Student: The target is a beta-lactamase-inhibitor-like PepSY-like domain-containing protein from Arcobacteraceae.

Target sequence: MKKQILSATILALILLGCSDPKAATKENFEPVINKYLSENKDIFSCSYLGNNFPFVDNTGLRKKHLQKYVDLGLITEETEVKMHKGAFMGQDIKVEINTYDLTELGKEHYKNEQFCFGEPKVKQIIGFTEPVDFVGQKVTEVDYELKLENLPNWYKIDTTKNKKIVLKLSDDGWVILK

Starting minibinder sequence: VTLQITLAALQKAMSKPLEEKKLLLRTLLIAAGLEDANSDAGGDDADDDEVMRIMMRLMRRIRRMMQ

Computed backbone of the complex, before any changes:
Amino acid sequence: MKKQILSATILALILLGCSDPKAATKENFEPVINKYLSENKDIFSCSYLGNNFPFVDNTGLRKKHLQKYVDLGLITEETEVKMHKGAFMGQDIKVEINTYDLTELGKEHYKNEQFCFGEPKVKQIIGFTEPVDFVGQKVTEVDYELKLENLPNWYKIDTTKNKKIVLKLSDDGWVILK
Amino acid sequence: VTLQITLAALQKAMSKPLEEKKLLLRTLLIAAGLEDANSDAGGDDADDDEVMRIMMRLMRRIRRMMQ
């Protein structure tokens, strides 16, 4: 009776899903993606701006990218609009000139021409493709949400980003496709 | 990976559903060092005809390189 109960329990655990590291599951994918994120932390936590402050943008090309740092209170934006008479085919054009400078908070955090905040983590896995065989290897594409954790209290912007990553099945489970 | 193996894989992929074609094409680009495995989600609106055209163009280039 005890021997039969123990055997049935072991068999039931096997049948009900012993952990299989090769199974295509969110539970198997999340640690792999988190390991990748932790090993490449700077790619996701840092934004390289590549300039000294103050600087002047007279093209408007930097405005959209820098708005986040203006909103966070890390830089200031001063906008001047000038009319340039006859600049294009005899037509007057508006030229927007934006001057950016570090705030006191920005000075504290701007190092090596970049801002770096938080640590990247998987927020949740949205889904994944049915694995397919390709050149003798199974591959899957995993859709997930990335978030930054351990942000300063004043960092009030949602950091959720939608990402996708290709994994391949190796002998010991899933790895990042390189 | 040899050009012959890559060409055979592309030929097999031609008959696959669209999402599988996209995954296989992306896998080749990652292996060639032309894309990262991790990227922004969304924005890939390519339909089946566009993906087929890209794959056929790639196969033609591979065949030329094998000569």
């Amino acid at each position: 009776m005890k021997k039969q109960i123990l055997s049935a329990t072991i068999l039931a655990l096997i049948l009900l899903g012993c952990s299989d590291p090769k199974a295509a599951t969110k539970e198997n994918f999340e640690p792999v993606i988190n390991k990748y994120l932790s090993e490449n932390k700077d790619i996701f936590s840092c934004s390289y701006l590549g300039n000294n402050f103050p600087f002047v943008d007279n093209t408007g090309l930097r405005k959209k990218h820098l708005q986040k740092y203006v909103d966070l209170g890390l830089i200031t934006e001063e906008t001047e609009v000038k009319m340039h008479k006859g600049a294009f085919m005899g037509q007057d054009i508006k030229v927007e000139i934006n001057t950016y400078d570090l705030t006191e908070l920005g000075k504290e955090h701007y190092k090596n021409e970049q801002f770096c905040f938080g640590e990247p983590k998987v927020k949740q896995i949205i889904g994944f493709t049915e694995p397919v065989d390709f050149v003798g290897q199974k591959v899957t594409e995993v859709d997930y949400e990335l978030k930054l954790e351990n942000l300063p209290n004043w960092y009030k912007i949602d950091t959720t980003k939608n990402k996708k990553i290709v994994l391949k099945l190796s002998d010991d489970g899933w790895v990042i496709l390189k | 990976v040899t050009l012959q193996i890559t060409l055979a894989a592309l030929q097999k992929a031609m008959s696959k559903p669209l999402e599988e074609k996209k995954l296989l094409l992306r896998t080749l680009l990652i292996a060639a060092g032309l894309e990262d495995a991790n990227s922004d989600a969304g924005g890939d609106d390519a339909d089946d005809d566009e993906v087929m055209r890209i794959m056929m163009r790639l196969m033609r280039r591979i065949r030329r390189m094998m000569q």

All structures and effects on binding here come from computation, and none from experiment.

Does Ile30Leu leave the binder's affinity intact?

Tutor: No, predicted affinity drops sharply. In the parent, the best design so far, Ile30 sits in helix 2 against the target's Val166, Leu177 and Lys178. With leucine there is no reliable bound structure to inspect. Leucine is just as large and similarly hydrophobic but branches farther from the backbone, so shape seems to matter here.

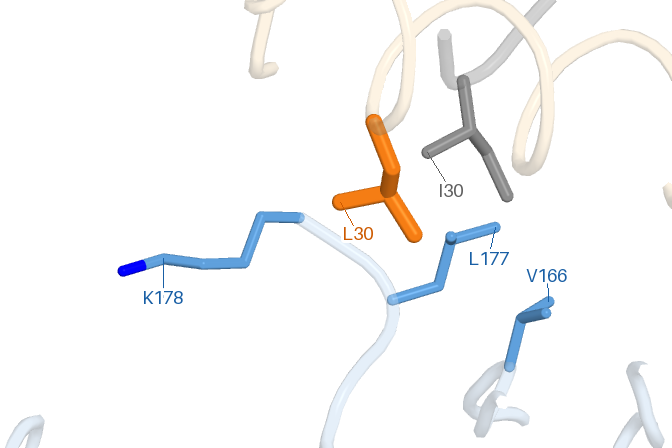
Ile30Leu, with the old side chain in gray, the new one in orange and target residues Val166, Leu177 and Lys178 in blue. Here and below, any dashes link polar atoms that lie close in one sampled model; a bond that most other predictions lack is treated as absent in the text.

Student: Is it true that Ala37Tyr would leave binding unaffected?

Tutor: No, binding is predicted to fall steeply. Ala37 lies in a binder loop and makes a backbone hydrogen bond with the target's Val166. The variant cannot be placed on the target with confidence. Tyrosine has the same backbone groups, so its large ring may be keeping the two chains from approaching closely.

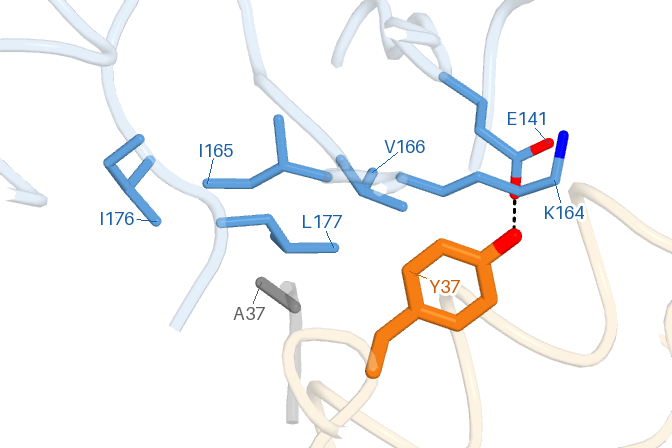
Ala37Tyr, with target residues including Ile165, Val166 and Ile176.

Student: I only have budget for variants that improve binding. Does Thr27Lys qualify?

Tutor: It doesn't; computed binding goes far down. Thr27, in helix 2, rests against the target's Phe134, Val139 and Leu177, and the lysine variant has no dependable binding mode. A long, charged side chain probably fits poorly among these hydrophobic residues, where it would shed water without gaining a partner for its charge.

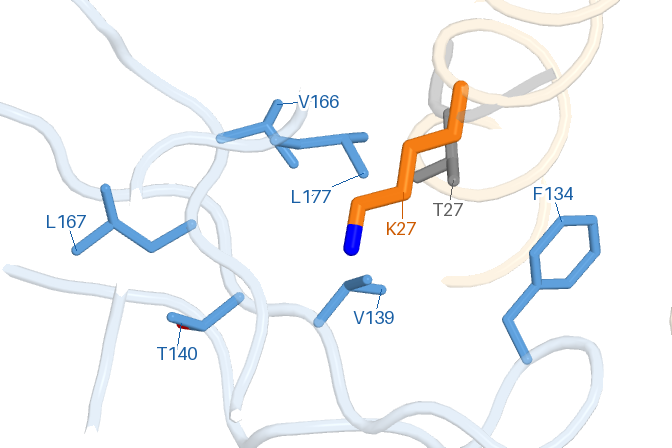
Thr27Lys laid onto the parent's pose, with target residues including Phe134, Val139 and Leu177.

Student: In your view, is Ile5Gln a gain or a loss for binding?

Tutor: Seemingly a gain, by the prediction, and this variant becomes the parent. Ile5 in helix 1 touches the target's Val135, and so does Gln5, so the contacts don't explain the difference. Perhaps glutamine keeps the contact through its methylene groups while its amide suits the surrounding water.

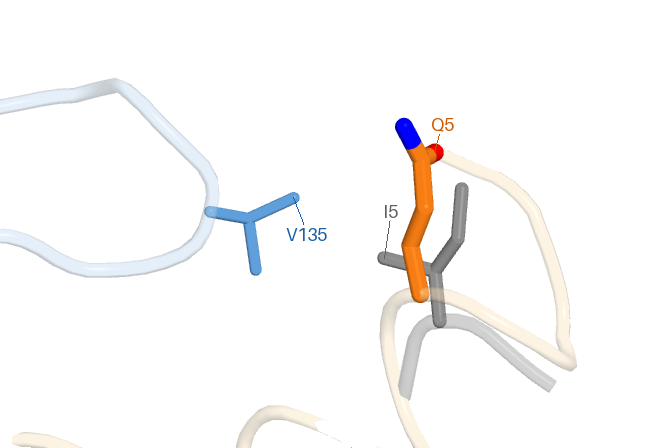
Ile5Gln beside the target's Val135.

Student: After Leu24Gly and Ser39Glu together, how well does the binder bind?

Tutor: Probably far less well, as modelled. The parent's Leu24, in helix 2, meets the target's Phe134, while Ser39, in the binder's strand, pairs backbone to backbone with the target's Lys164. No trustworthy complex emerges for the variant. Glycine removes a hydrophobic side chain and tends to loosen helices, and glutamate adds charge to the strand. Either substitution, or both, could be responsible.

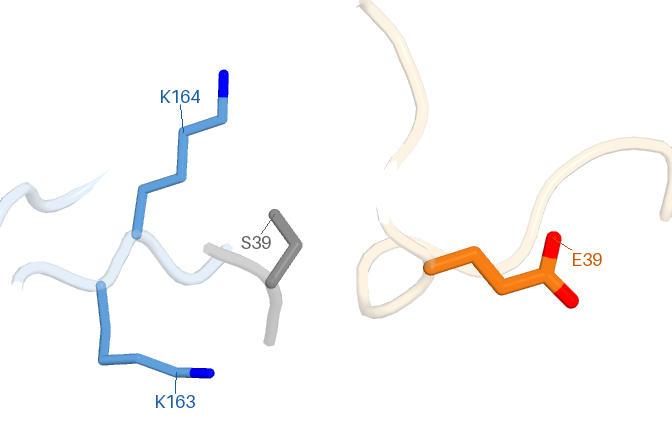
Ser39Glu, with the variant laid onto the parent's pose beside the target's Lys163 and Lys164.

Student: Summarise the binding consequence of Arg26Lys with Ala41Ile.

Tutor: Greatly reduced binding is predicted. Arg26 in helix 2 forms a salt bridge with the target's Glu141 and lies against its Val166 and Lys164, despite that lysine's like charge. The binder's loop residue Ala41 makes a backbone hydrogen bond to the target's Asn162 and nestles against it and Lys163. The variant's placement is uncertain. Lysine keeps the charge but has less reach and fewer hydrogen bond donors, and isoleucine may crowd the loop, but their effects can't be separated.

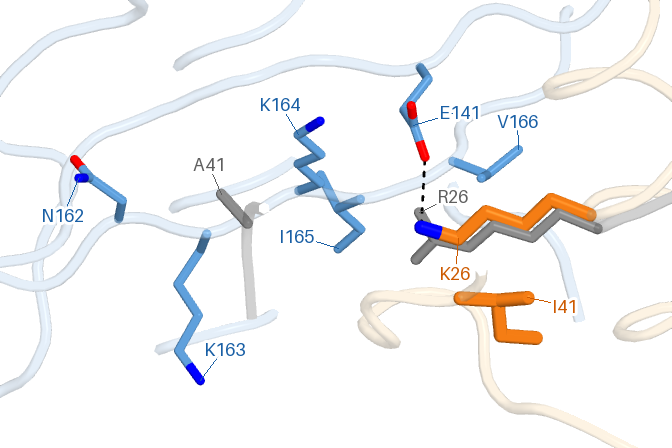
Arg26Lys and Ala41Ile, with target residues including Glu141, Asn162, Lys163 and Val166.

Student: Does Arg26Glu alone leave affinity intact?

Tutor: No, expected affinity drops a long way, and no convincing bound arrangement remains. The substitution replaces the positive partner of the target's Glu141 with another negative charge, which likely turns attraction into repulsion. Any pull toward the target's nearby Lys164 appears too weak to compensate.

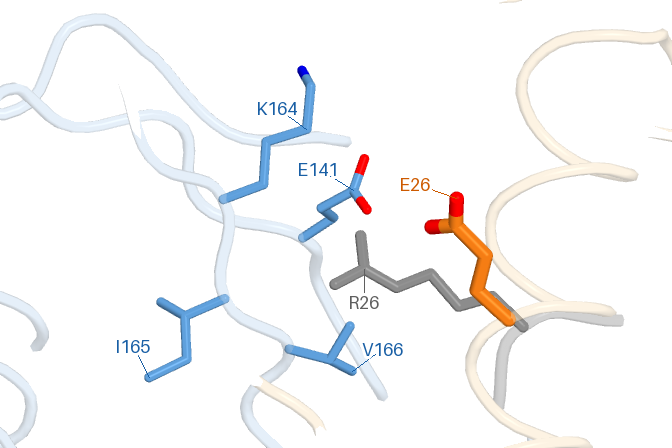
Arg26Glu with the target's Glu141, Lys164, Ile165 and Val166.

Student: Is it true that Thr27Glu would leave binding unaffected?

Tutor: No, modelled binding would drop severely. In the current parent, Thr27 contacts the target's Phe134 and Leu177; with glutamate, the binder has no well-defined position on the target. Lysine fares similarly, which suggests that this hydrophobic patch resists a longer, charged side chain of either sign.

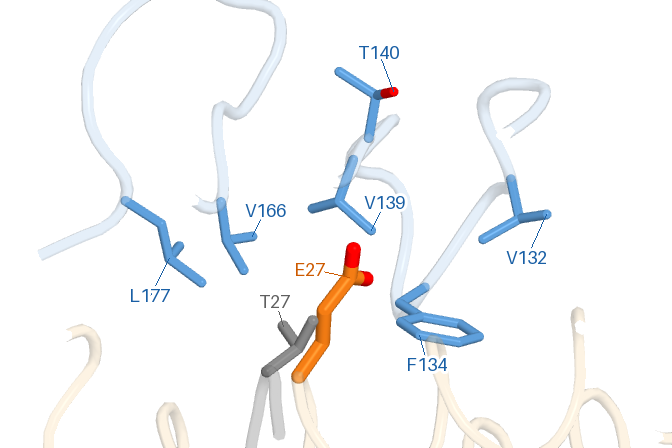
Thr27Glu laid onto the parent's pose, with target residues including Phe134, Val139 and Leu177.

Student: Does Leu28Ala qualify for my budget as a variant that improves binding?

Tutor: It qualifies; predicted binding goes up substantially, and the new parent carries Leu28Ala along with Ile5Gln. Leu28, in helix 2, touches the target's Phe134 in the starting design but has no consistent target contact once Gln5 is present. Ala28 does meet Phe134. The binder's Val1 and Ala31 also gain contact with that residue, and its Leu23 reaches the target's Glu141. The smaller side chain plausibly lets the binder settle more closely around the ring.

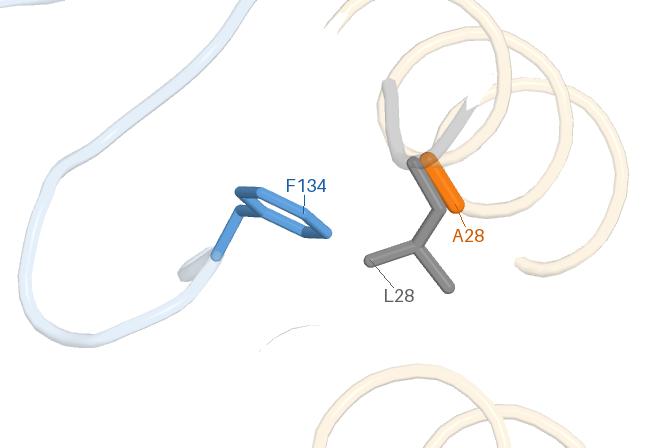
Leu28Ala beside the target's Phe134.

Student: Would you call Ser39Trp a gain or a loss?

Tutor: Seemingly a large loss in computed binding. Trp39 keeps serine's backbone hydrogen bond to the target's Lys164 and adds packing against Glu141, Lys164, Ile165 and Val166. However, the binder's Arg26 loses its salt bridge to Glu141 and its packing against Lys164, and the binder's Val1 comes away from the target's Phe134. The indole appears to intrude where the arginine works, so its new contacts may cost more than they bring.

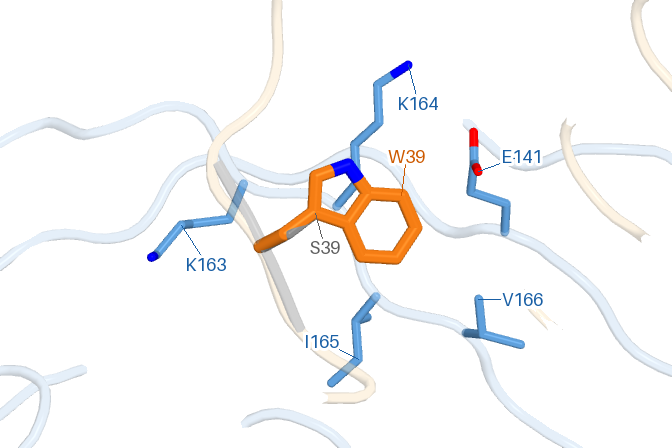
Ser39Trp, with target residues including Glu141, Lys164, Ile165 and Val166.

Student: After Ile54Arg and Met56Arg, how well does the binder bind?

Tutor: Probably better than before, according to the prediction, so both substitutions join the parent. These positions are in helix 3, and neither holds a lasting contact with the target before or after, so direct contacts offer no explanation. Trading hydrophobic residues for arginines might benefit the binder's own surface or its overall charge, but neither substitution can be credited alone.

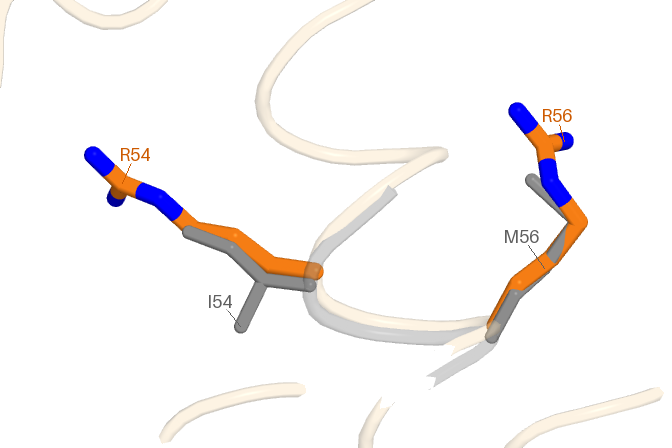
Ile54Arg and Met56Arg, with no target residue near enough to be drawn.

Student: Summarise what Ile30Lys does to binding.

Tutor: Much weaker predicted binding. The parent's Ile30 lies against the target's Val166 and Leu177, whereas Lys30 keeps only Val166. The binder's Arg26 shifts its packing from the target's Val166 to Glu141, and the binder's Ala37 loses its backbone hydrogen bond to Val166. Taken with the leucine variant, this suggests that isoleucine's particular hydrophobic shape helps hold the neighbouring contacts in place.

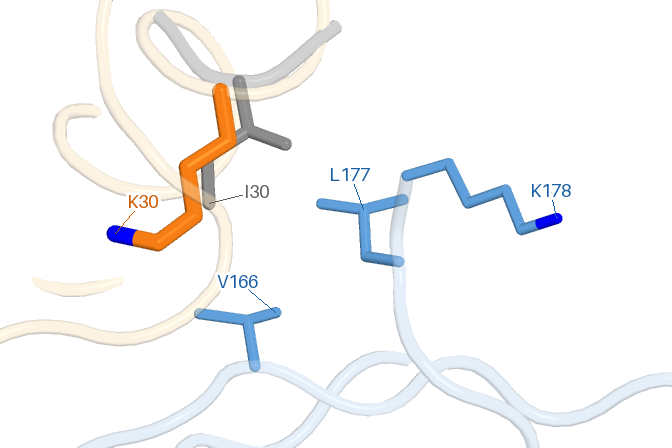
Ile30Lys with the target's Val166, Leu177 and Lys178.

Student: Does Ser39Gln leave affinity intact?

Tutor: Yes, modelled affinity is about the same, and the parent keeps serine. Gln39 preserves the backbone hydrogen bond with the target's Lys164 and also leans against that residue, to no evident benefit. A bond between backbones needs no particular side chain, which may explain the tolerance.

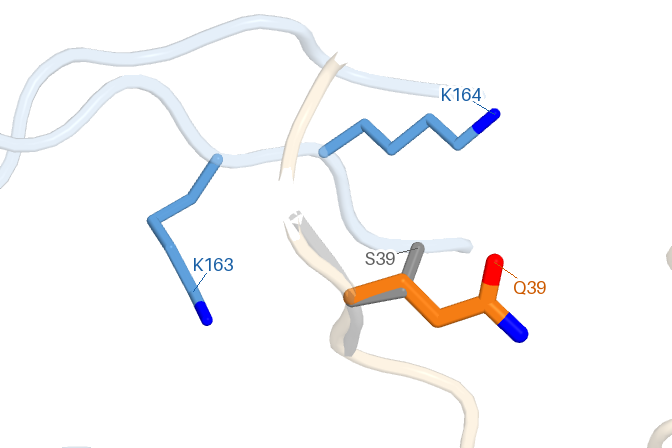
Ser39Gln beside the target's Lys163 and Lys164.

Student: Is it true that Ser39Val would leave binding unaffected?

Tutor: Yes, essentially unaffected in the prediction, so serine stays again. Val39 likewise keeps the backbone bond and adds packing against the target's Lys164. Valine generally suits strands, yet shows no advantage here. The position seems to accept polar or hydrophobic side chains of modest size, though not the bulk of tryptophan.

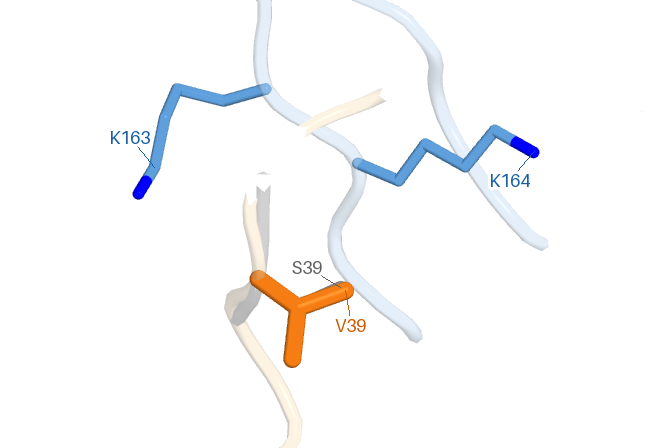
Ser39Val beside the target's Lys163 and Lys164.

Student: With my budget limited to improvements, does Ala28Phe qualify?

Tutor: It doesn't; expected binding falls heavily. Ala28 only grazes the target's Phe134 in the current parent. Phe28 rests against it, and the binder's Leu23 picks up the target's Val166, but the binder's Ala31 loses its contact with Phe134. Both leucine and phenylalanine fare much worse than alanine, so the job of this position is probably to leave room for the target's ring.

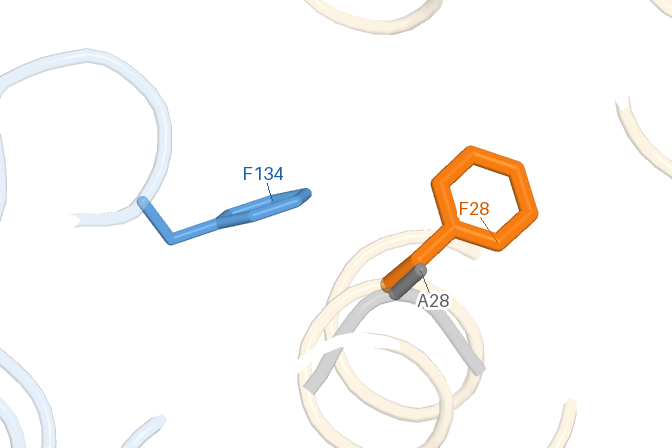
Ala28Phe beside the target's Phe134.

Student: Is Asp40Glu with Ala41Trp a gain or a loss, in your view?

Tutor: Seemingly a loss in predicted binding. In the binder's strand, Glu40 keeps the salt bridge that Asp40 makes with the target's Lys163. Trp41 gives up alanine's backbone hydrogen bond to the target's Asn162 and its packing against Asn162 and Lys163, and merely brushes Glu141. The binder's Ser39 also loses its backbone bond to the target's Lys164.

In exchange, the binder's Arg26 hydrogen bonds to that lysine's backbone and no longer sits near its charge, and the binder's Asn38 gains contact with the target's Phe44. Tryptophan may be prying the strands apart, but neither substitution is tested alone.

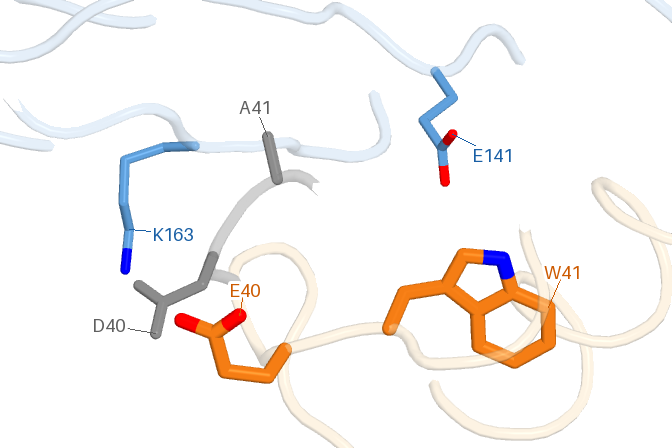
Asp40Glu and Ala41Trp, with the parent laid onto the variant's pose beside the target's Glu141 and Lys163.

Student: Which design is best overall?

Tutor: The one carrying Ile5Gln, Leu28Ala, Ile54Arg and Met56Arg. It is predicted to bind far better than the starting design, and its interface is modelled with confidence.

Final sequence: VTLQQTLAALQKAMSKPLEEKKLLLRTALIAAGLEDANSDAGGDDADDDEVMRRMRRLMRRIRRMMQ

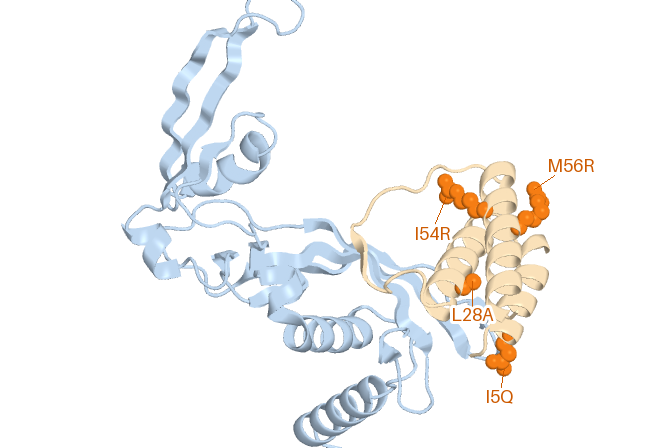
The whole final complex, with the target in pale blue, the binder in pale orange and the side chains that differ from the start as orange spheres.

Student: What does this target want from a binder?

Tutor: The predictions favor a helix that fits closely against the target's hydrophobic Val132, Phe134, Val139, Val166 and Leu177. The binder's Leu23, Leu24, Thr27, Ile30 and Ala31 supply that face. Position 27 does best compact and uncharged, position 30 as isoleucine, and position 28 as a small alanine. Alongside them, binder position 26 favors arginine, paired with the target's Glu141.

They also favor a short extended segment, in which the binder's Ala37, Ser39 and Ala41 make backbone hydrogen bonds to the target's Val166, Lys164 and Asn162. Between these, the binder's Asn38 hydrogen bonds to the target's Tyr144, and an acidic residue at binder position 40 meets the target's Lys163. Position 39 accepts serine, glutamine or valine. Elsewhere on the binder, Gln5 and the pair Arg54 and Arg56 are favored, for reasons the contacts don't reveal.

The predictions argue against long charged side chains at binder positions 27 and 30, a negative charge at 26, and large aromatic rings at 28, 37, 39 and possibly 41. Even where a bulky side chain adds contacts of its own, it can cost its neighbours theirs.